Working through a binder for a PfkB-family carbohydrate kinase, one variant at a time

The target is a PfkB family carbohydrate kinase from Actinomycetes, and the sequence shown may be just one domain of it. Enzymes of this family typically move a phosphate from ATP onto sugars or similar small molecules. The binder is an 80-residue minibinder. Every structure and every outcome here is computed by a structure prediction model and its interface score, and nothing has been confirmed by experiment.

Target: MAEGPPEGVHVVLDPGAAFADLPDDVRDAMLDRTTVWTSNQEEAEALCRTKTGGPSTMAEAAKRIARLLPSGAVAIVRDGPAGCAVCVDGVVTEVPGFPQKPVDTNGAGDAHTGVLCAEIARGADWVTACRRANIAGAIKVTRRGPATASTRAEIDAFEARA

Starting binder: MKDVSSVIVTKDDKPVLKIMIYGNNIVLTPLRAEPFSEKKAKKLLKLIDKILEKIKKDKSLSEKDMEEISKEIDKILFKD

Computed backbone of the complex, before any changes:
């Protein structure tokens, strides 16, 4: 029986640019304990790259990443204004984004991850959590500074207009 | 978010690992490949499990808890 984190909690891996450069045994150890993966397309491609290339879409990337994770883990791959793809139990759902005129894209991934985590903690399903996280990313890119957090009220207002 | 806590682990003024804690979720962001080894990664992940058990039991982490966590991570990554 595989040992993992306690029930009702998540170990979220946000790989960044460095993850693919970790030694193979380190990467494997981290993946083995991951319950949620969230990355952009480039980070997912870097992990999945073979001699013939990596996944070309966020949906393909999410599916490939999920196969590298323990059973029951969730993989999320973001692709900027296209939104994200989420793979749950082998089923990939593309969750549309909300294209904006960007002012500062710095911190959009962090905004996405923060709202994703908050929504999952509140009992939202993964697709709902991803949609609200996409909204958080969209709001963030219209603002200057990396530490601009969206409130629930702001996300609700955005969603009502969309 | 009221329940957000963070640790940024540095070596020689360079970030190595970022940990964000969102309620019952821990977000790990490796920022540099050094100083990780398989042994150190496994120790780190066991520490993460213990942190999650404490959060599940106590519903929060104190500032003192975060200081202790930071020191334990330093020991794992940078000490024997």
């Amino acid at each position: 029986m595989a040992e993992g984190p306690p029930e009702g909690v998540h170990v979220v891996l946000d790989p960044g640019a460095a993850f693919a450069d970790l030694p193979d045994d380190v990467r494997d150890a981290m993946l083995d304990r991951t319950t949620v993966w969230t990355s952009n397309q480039e980070e997912a491609e870097a992990l999945c790259r073979t001699k013939t290339g990596g996944p070309s879409t966020m949906a393909e990337a999410a599916k490939r990443i999920a196969r590298l994770l323990p059973s029951g883990a969730v993989a999320i791959v973001r692709d900027g204004p296209a939104g994200c793809a989420v793979c749950v139990d082998g089923v990939v759902t593309e969750v549309p984004g909300f294209p904006q005129k960007p002012v500062d894209t710095n911190g959009a991934g962090d905004a996405h991850t923060g709202v994703l985590c908050a929504e999952i903690a509140r009992g939202a399903d993964w697709v709902t959590a991803c949609r609200r996280a996409n909204i958080a990313g969209a709001i963030k890119v219209t603002r200057r500074g990396p530490a601009t957090a969206s409130t629930r009220a702001e996300i609700d207002a955005f969603e009502a207009r969309a | 978010m009221k329940d957000v806590s963070s640790v940024i682990v540095t070596k020689d003024d360079k970030p190595v690992l970022k940990i964000m804690i969102y309620g019952n979720n821990i977000v790990l962001t490796p920022l540099r490949a050094e100083p990780f080894s398989e042994k150190k990664a496994k120790k780190l992940l066991k520490l993460i499990d213990k942190i999650l058990e404490k959060i599940k039991k106590d519903k929060s982490l104190s500032e003192k808890d975060m200081e202790e966590i930071s020191k334990e991570i330093d020991k794992i990554l940078f000490k024997d």

The site on the target combines a strand (H10 to D14), the loops beside it (including P5, P6, V9 and P15), and helices that supply F19, D25, V26, A29, M30, R33, D110, T113, G114 and C117. It is largely greasy, with acidic spots at D14, D25 and D110 and a basic one at R33. The binder lays its strand 3 (residues 25 to 30) against the target strand, with backbone hydrogen bonds from I26 and L28. Its strand 2 adds K18 and Y22, and its helix 1 (from E38 to K56) covers much of the rest. Each variant below is compared with the template, meaning the best design so far.

The first variant is D12→K. Put simply, this mutation is predicted to make the binder stick to the target just as before. D12 sits in a loop and has no steady contact with the target, and neither does K12. Reversing a charge that far from the interface probably has little to act on. The template stays as it was.

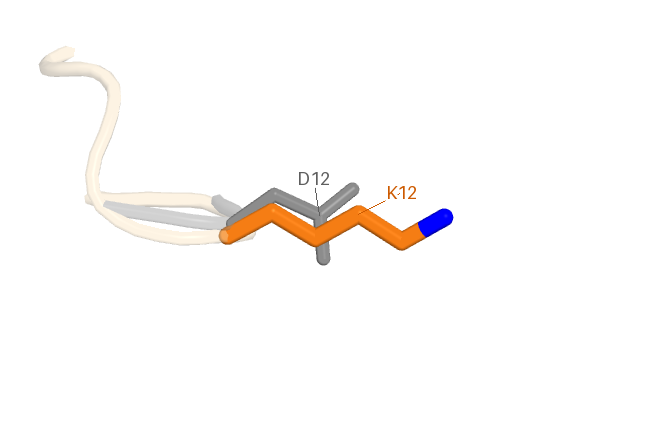
Close-up of D12→K, with the old side chain in gray and the new one in orange; no target residue is close enough to be drawn in blue. Here and below, any dashes link polar atoms that lie close in one sampled model; the text counts only contacts that most of the models share.

Next is V27→L/L31→P/L45→V. In simulations of the complex with the target, this variant is predicted to bind far less favorably than the template. On strand 3, L27 keeps V27's contacts with target V12 and T113 and adds C117. P31 loses a marginal contact with target A18, while V45 on helix 1 still reaches M30 and R33. The whole pose shifts, though, and the K18 salt bridge to target D110 disappears, as does Y22's contact with G114. Proline in place of L31 may disturb the chain locally, but the three mutations can't be separated. The template is unchanged.

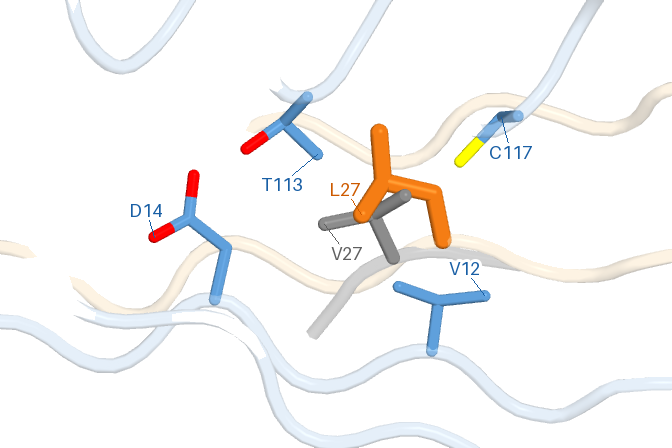
Close-up of V27→L near target residues V12, D14, T113 and C117.

Now E38→Q/K56→L, both on helix 1. For this variant, the predicted binding affinity holds steady. E38 starts out close to target D25, two negative charges side by side, and Q38 keeps the contact without the like charge. At the other end of the helix, K56 gives up its side-chain hydrogen bond to the backbone of target E7, and L56 rests against P6 and V9 instead. The gains and losses may roughly cancel. The template carries on as is.

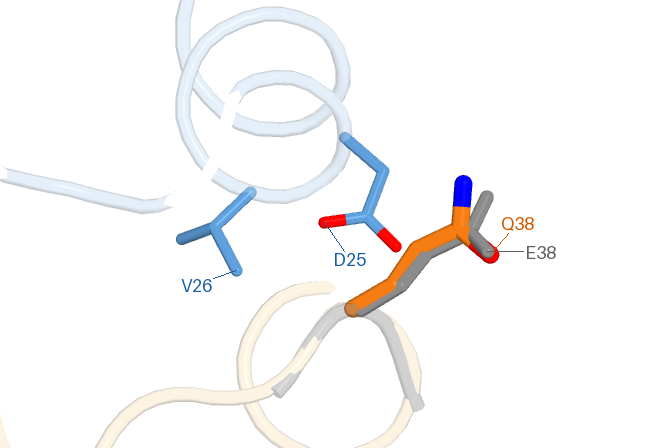
Close-up of E38→Q near target residues D25 and V26.

S37→L/E53→D follows. Scoring it suggests much poorer predicted binding to the target. In the template, S37 sits in the loop before helix 1 with only a marginal contact to target V26, and E53 lies against P6. For the variant, the model doesn't settle on a pose it trusts, so there are no new contacts to read and no way to say which mutation matters. Neither is kept.

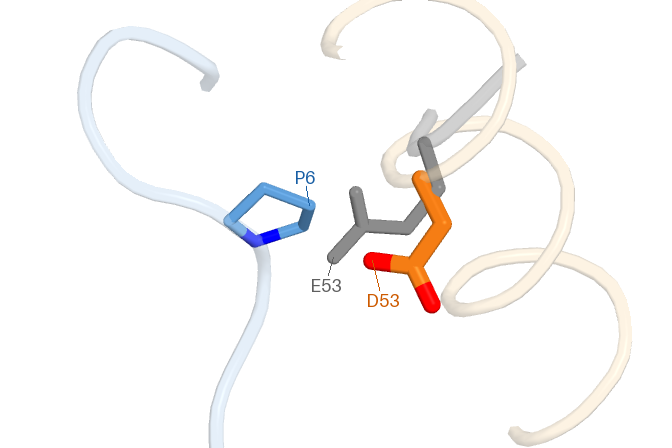
Close-up of E53→D near target residue P6, with the variant laid onto the earlier design's pose.

K56→A is tested alone. It is predicted to strengthen binding to the target. The odd part is that the contacts mostly point the other way: the side-chain hydrogen bond to the backbone of E7 goes, A56 has no steady contact, and L45, L52 and E53 each lose a neighbor on the target. The one gain is A33 against target D21. The contacts don't explain this result. K56→A joins the template.

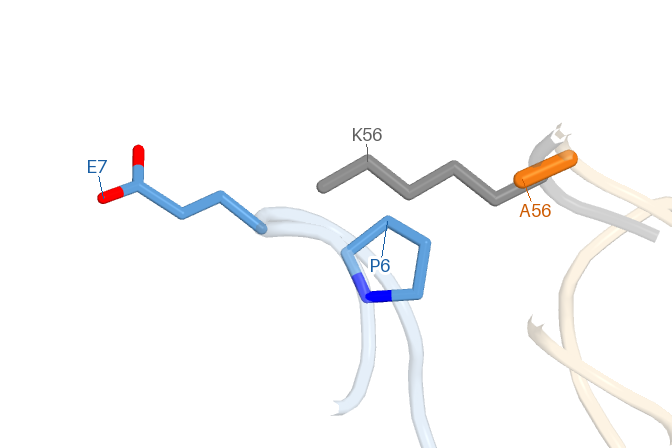
Close-up of K56→A near target residues P6 and E7.

N24→K is also a single mutation. As for this one, the binder is expected to end up binding worse. Residue 24 is in the loop leading into strand 3, and both N24 and K24 lie against target V9. With the listed contact unchanged, the cause doesn't show. The template keeps N24.

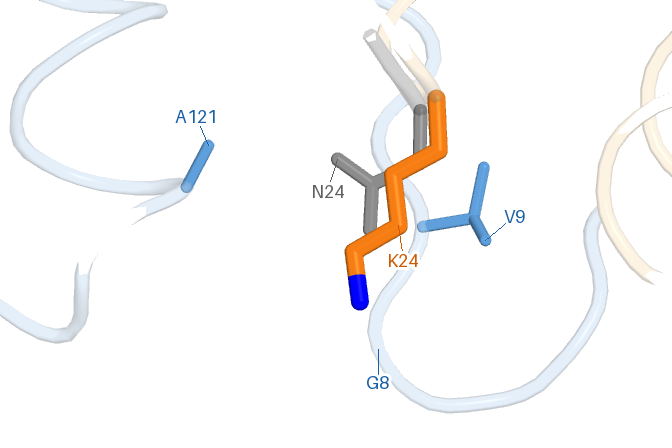
Close-up of N24→K near target residues G8, V9 and A121.

Then Y22→F/L28→S/L52→V. Put simply, this combination is predicted to make the binder stick to the target much less tightly. F22 still covers target G114 and C117, S28 keeps its backbone pairing with V12 and D14, and V52 even adds P5 and P6 to V9. What goes missing is N25's side-chain hydrogen bond to the backbone of H10. Serine is smaller and more polar than leucine, which probably suits this greasy strip poorly, but the three mutations came together. The template stays put.

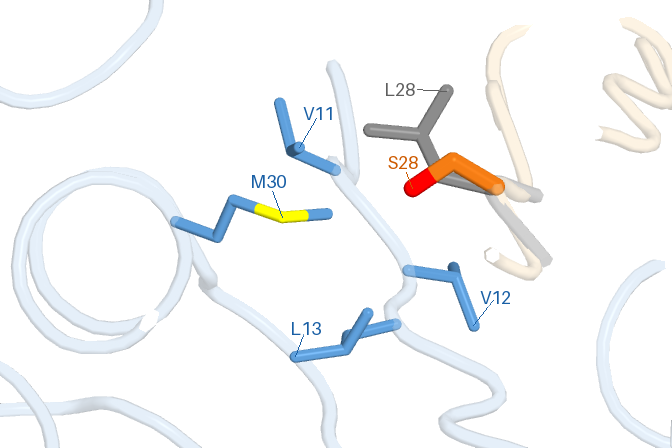
Close-up of L28→S near target residues V11, V12, L13 and M30.

I55→L comes alone. In simulations of the complex with the target, this variant is predicted to bind less favorably than the template. I55 is on helix 1, and neither it nor L55 has a steady contact with the target, so the interface offers no explanation. The change in side-chain shape may matter within the binder itself. I55 remains.

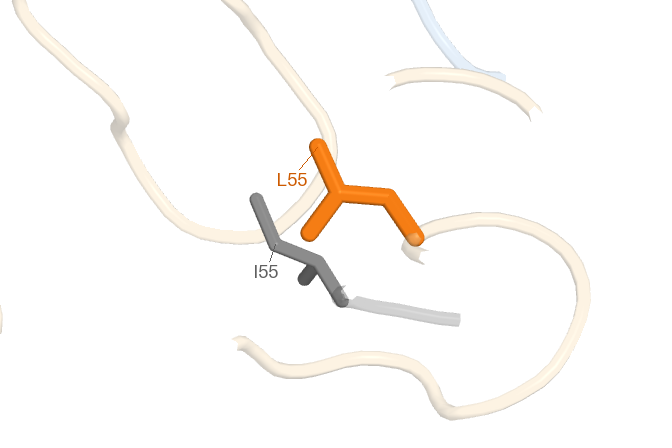
Close-up of I55→L, with no target residue close enough to be drawn.

N25→Y/I26→L/R32→E changes strand 3 and the loop after it. For this variant, the predicted binding affinity declines sharply. N25 makes side-chain hydrogen bonds to the backbone of H10 and C117. Y25 loses them and spreads over H10, V12, C117, I120 and A121 instead. L26 keeps the backbone pairing, and E32 has only a marginal contact with A18. More contact isn't enough here; tyrosine's bulk may be hard to fit, though the blame could lie with any of the three. The template is unchanged.

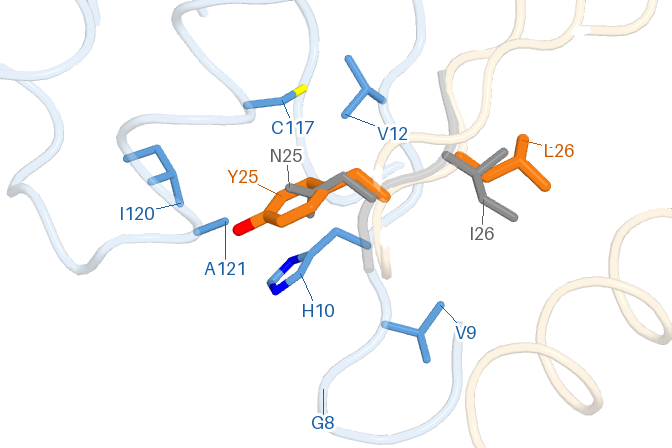
Close-up of N25→Y and I26→L near target residues G8, V9, H10, V12, C117, I120 and A121.

N24→K returns, now as N24→K/E38→L/L52→I. Scoring this variant suggests better predicted binding to the target. K24 and I52 both stay against V9, as their predecessors did, and L38 still touches D25, now without a negative charge of its own. F36 loses its contact with V26. Nothing in these contacts clearly accounts for the gain. Since N24→K alone scored worse, the other two mutations, or the combination, seem to more than make up for it. All three are carried forward.

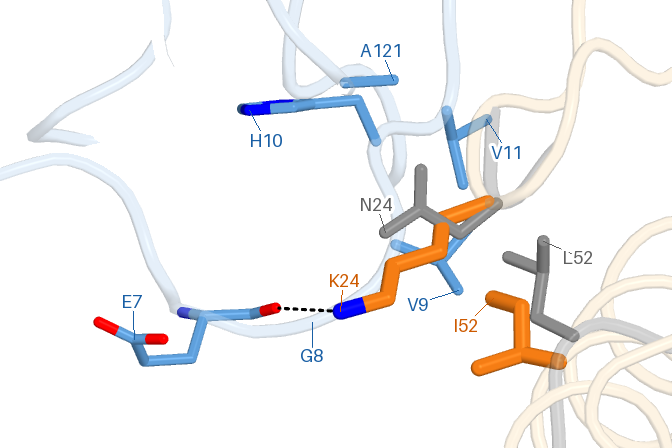
Close-up of L52→I and N24→K near target residues E7, G8, V9, H10, V11 and A121.

On that new template comes L28→M/P30→M/I52→F. This variant is predicted to weaken binding to the target. The contacts look richer: the binder's M28 keeps its backbone pairing and reaches the target's M30, the binder's M30 gains a backbone hydrogen bond with P15, and F52 touches P5, V9 and V11. T29 swaps its hydrogen bond to the D14 side chain for one to the D14 backbone. Added bulk may cost more than it brings, but the contacts don't settle it. None is kept.

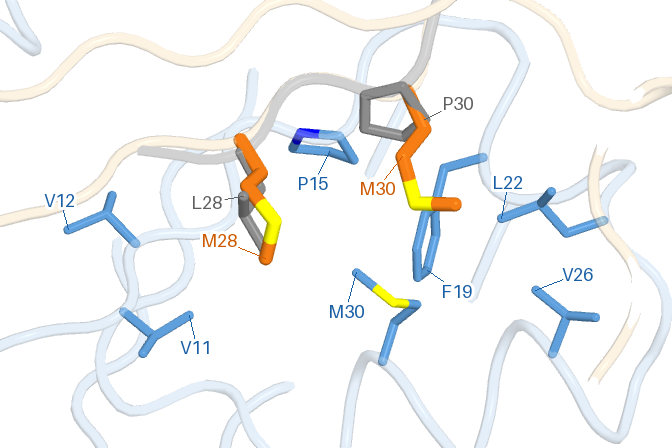
Close-up of P30→M and L28→M near target residues V11, V12, P15, F19, L22, V26 and M30.

L28→T/P30→N/A41→R is next. As for this variant, the binder is expected to end up binding far worse. T28 loses its steady backbone pairing with V12 and D14, and N30 gives up P30's hold on F19, L22 and M30 of the target. R41, on helix 1, gains V26. The hydrogen bonds from N25 to H10 and from T29 to D14 also go. Polar side chains probably make poor substitutes on this greasy stretch. The template stays.

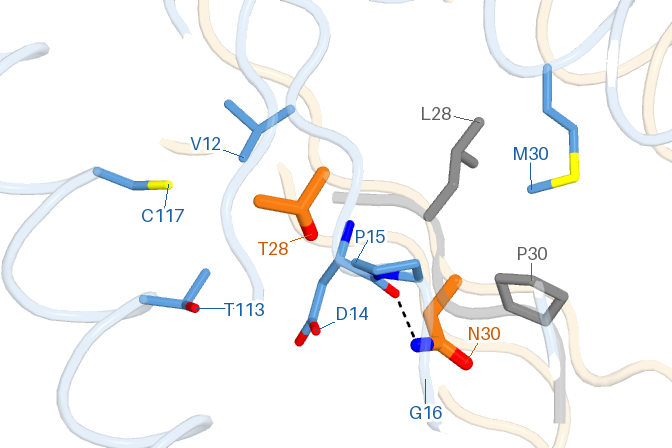
Close-up of P30→N and L28→T near target residues V12, D14, P15, G16, M30, T113 and C117.

Then T29→Y/K46→Y. Put simply, this pair is predicted to make the binder stick to the target less tightly. T29 holds target D14 through a side-chain hydrogen bond; Y29 still touches D14 but loses that bond, which may account for part of the drop. Residue 46 has no steady target contact before or after. The template keeps T29 and K46.

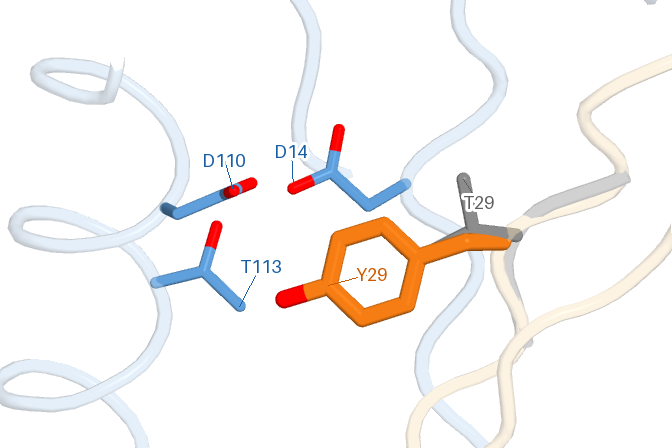
Close-up of T29→Y near target residues D14, D110 and T113.

Y22→N/L28→M/S37→L follows. In simulations of the complex with the target, this variant is predicted to bind far less favorably than the template. N22 loses Y22's contacts with G114 and C117, plausibly because a small polar group replaces an aromatic ring. M28 keeps its pairing and gains L13 and M30, while L37 finds no steady partner. The K18 salt bridge to D110 is lost too. The trio is dropped.

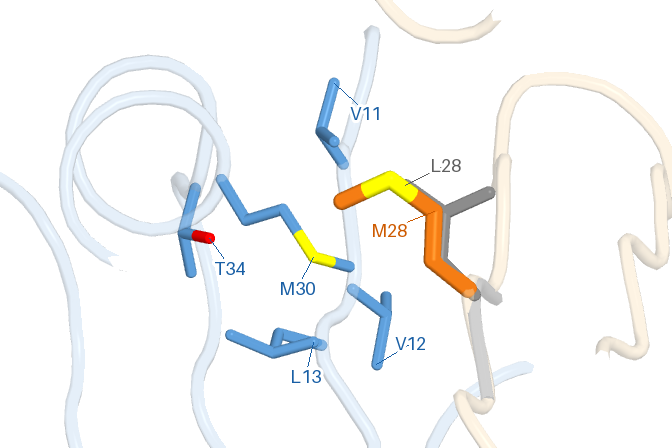
Close-up of L28→M near target residues V11, V12, L13, M30 and T34.

L31→I/L45→F swaps greasy for greasy. For this variant, the predicted binding affinity holds steady. I31 keeps the marginal contact with A18, and F45 trades target A29 for M30 while holding R33. Similar chemistry at both positions probably explains the small effect. The template doesn't change.

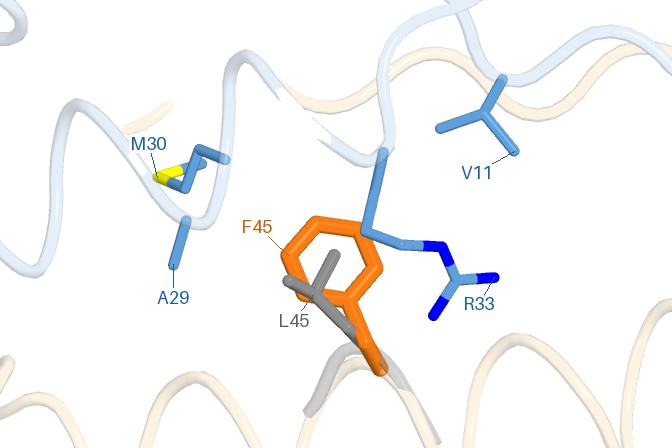
Close-up of L45→F near target residues V11, A29, M30 and R33.

Now T29→K/A41→T. Scoring this variant suggests better predicted binding to the target. K29 replaces the hydrogen bond to D14 with salt bridges to both D14 and D110, a natural match of opposite charges. T41 settles against V26 and M30, where A41 had only a marginal contact, and F36 picks up the same two residues. Either mutation could be driving the gain. Both join the template.

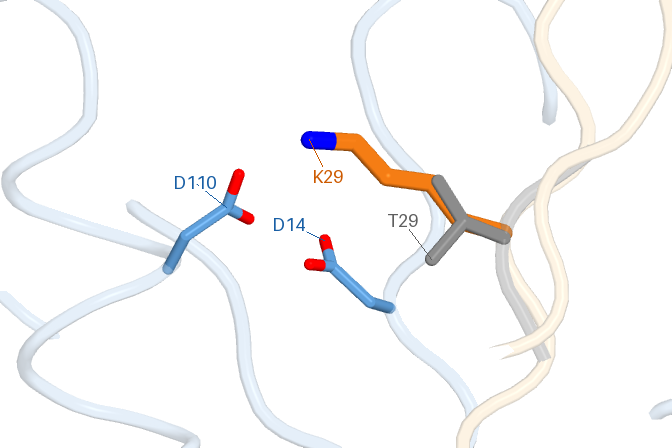
Close-up of T29→K near target residues D14 and D110.

K18→R/N25→V/D58→G comes next. This variant is predicted to strengthen binding to the target. R18 forms salt bridges with D14 and D110, where K18 was only marginally close to D110. V25 gives up N25's side-chain hydrogen bonds and lies against H10, C117, I120 and A121. That is nearly the surface Y25 covered, so valine's smaller size may fit better. G58 is away from the target, as D58 was. The three can't be ranked, and all are carried forward.

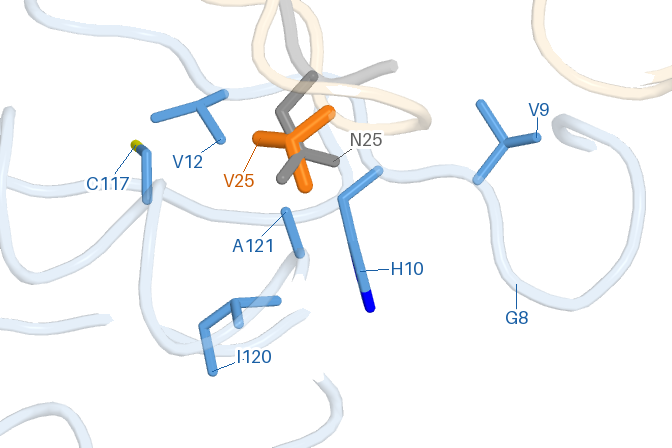
Close-up of N25→V near target residues G8, V9, H10, V12, C117, I120 and A121.

S70→Q is a single mutation on helix 2. As for this one, the binder is expected to end up binding about as well as before. Neither side chain has a steady contact with the target, which fits the flat result. S70 stays.

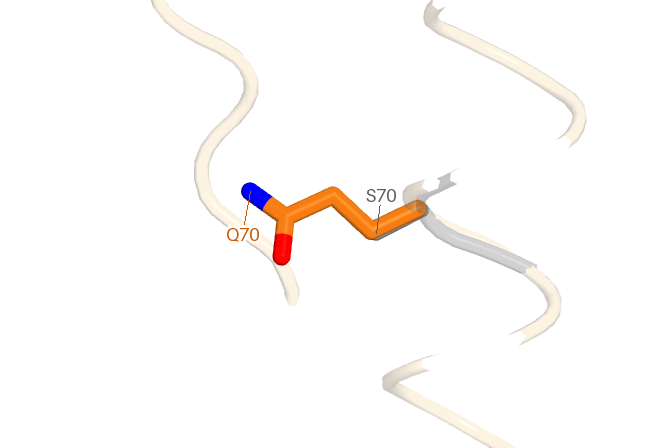
Close-up of S70→Q, with no target residue close enough to be drawn.

The best design overall is therefore the one completed by K18→R/N25→V/D58→G, and it is predicted to bind far better than the starting binder.

Final binder: MKDVSSVIVTKDDKPVLRIMIYGKVIVLKPLRAEPFSLKKTKKLLKLIDKIIEKIAKGKSLSEKDMEEISKEIDKILFKD

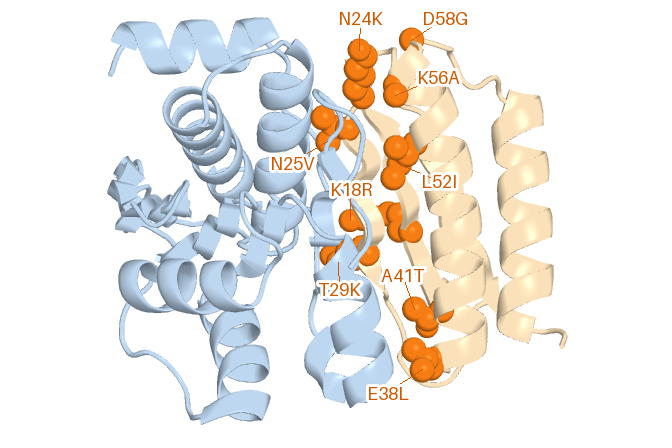
The whole final complex, with the target in pale blue, the binder in pale orange, and the side chains that differ from the start as orange spheres.

So what does this target want from a binder? The predictions favor a greasy strand 3 paired with the target's H10 to D14 strand. Position 28 looks best left as leucine, since every variant with serine, threonine or methionine there scored worse, always alongside other mutations. P30 follows the same pattern against methionine and asparagine. At 25, a compact valine looks more promising than a bulky tyrosine, though both were tested in combinations. Target D14 and D110 call for positive charge, and K29 and R18 supply it in the final model. Y22 is worth keeping over G114 and C117, as both variants that changed it scored far worse.

On helix 1, the predictions lean toward leucine at 38, beside target D25, though only as part of a combination; glutamine there made no clear difference. Threonine looks better than arginine at 41, with the same caveat. Position 45 seems to want a sizable greasy side chain: phenylalanine was tolerated, while valine appeared only in a much weaker combination. Isoleucine looks good at 52, and I55 and A56 are best left alone. D49 keeps a salt bridge with target R33, though no variant tests it. K24 remains uncertain, worse alone but present in the best design. Things to avoid are polar side chains at 28 and 30, and probably leucine at 37, which appeared in two much weaker combinations. Positions 12 and 70, away from the interface, seem to matter little.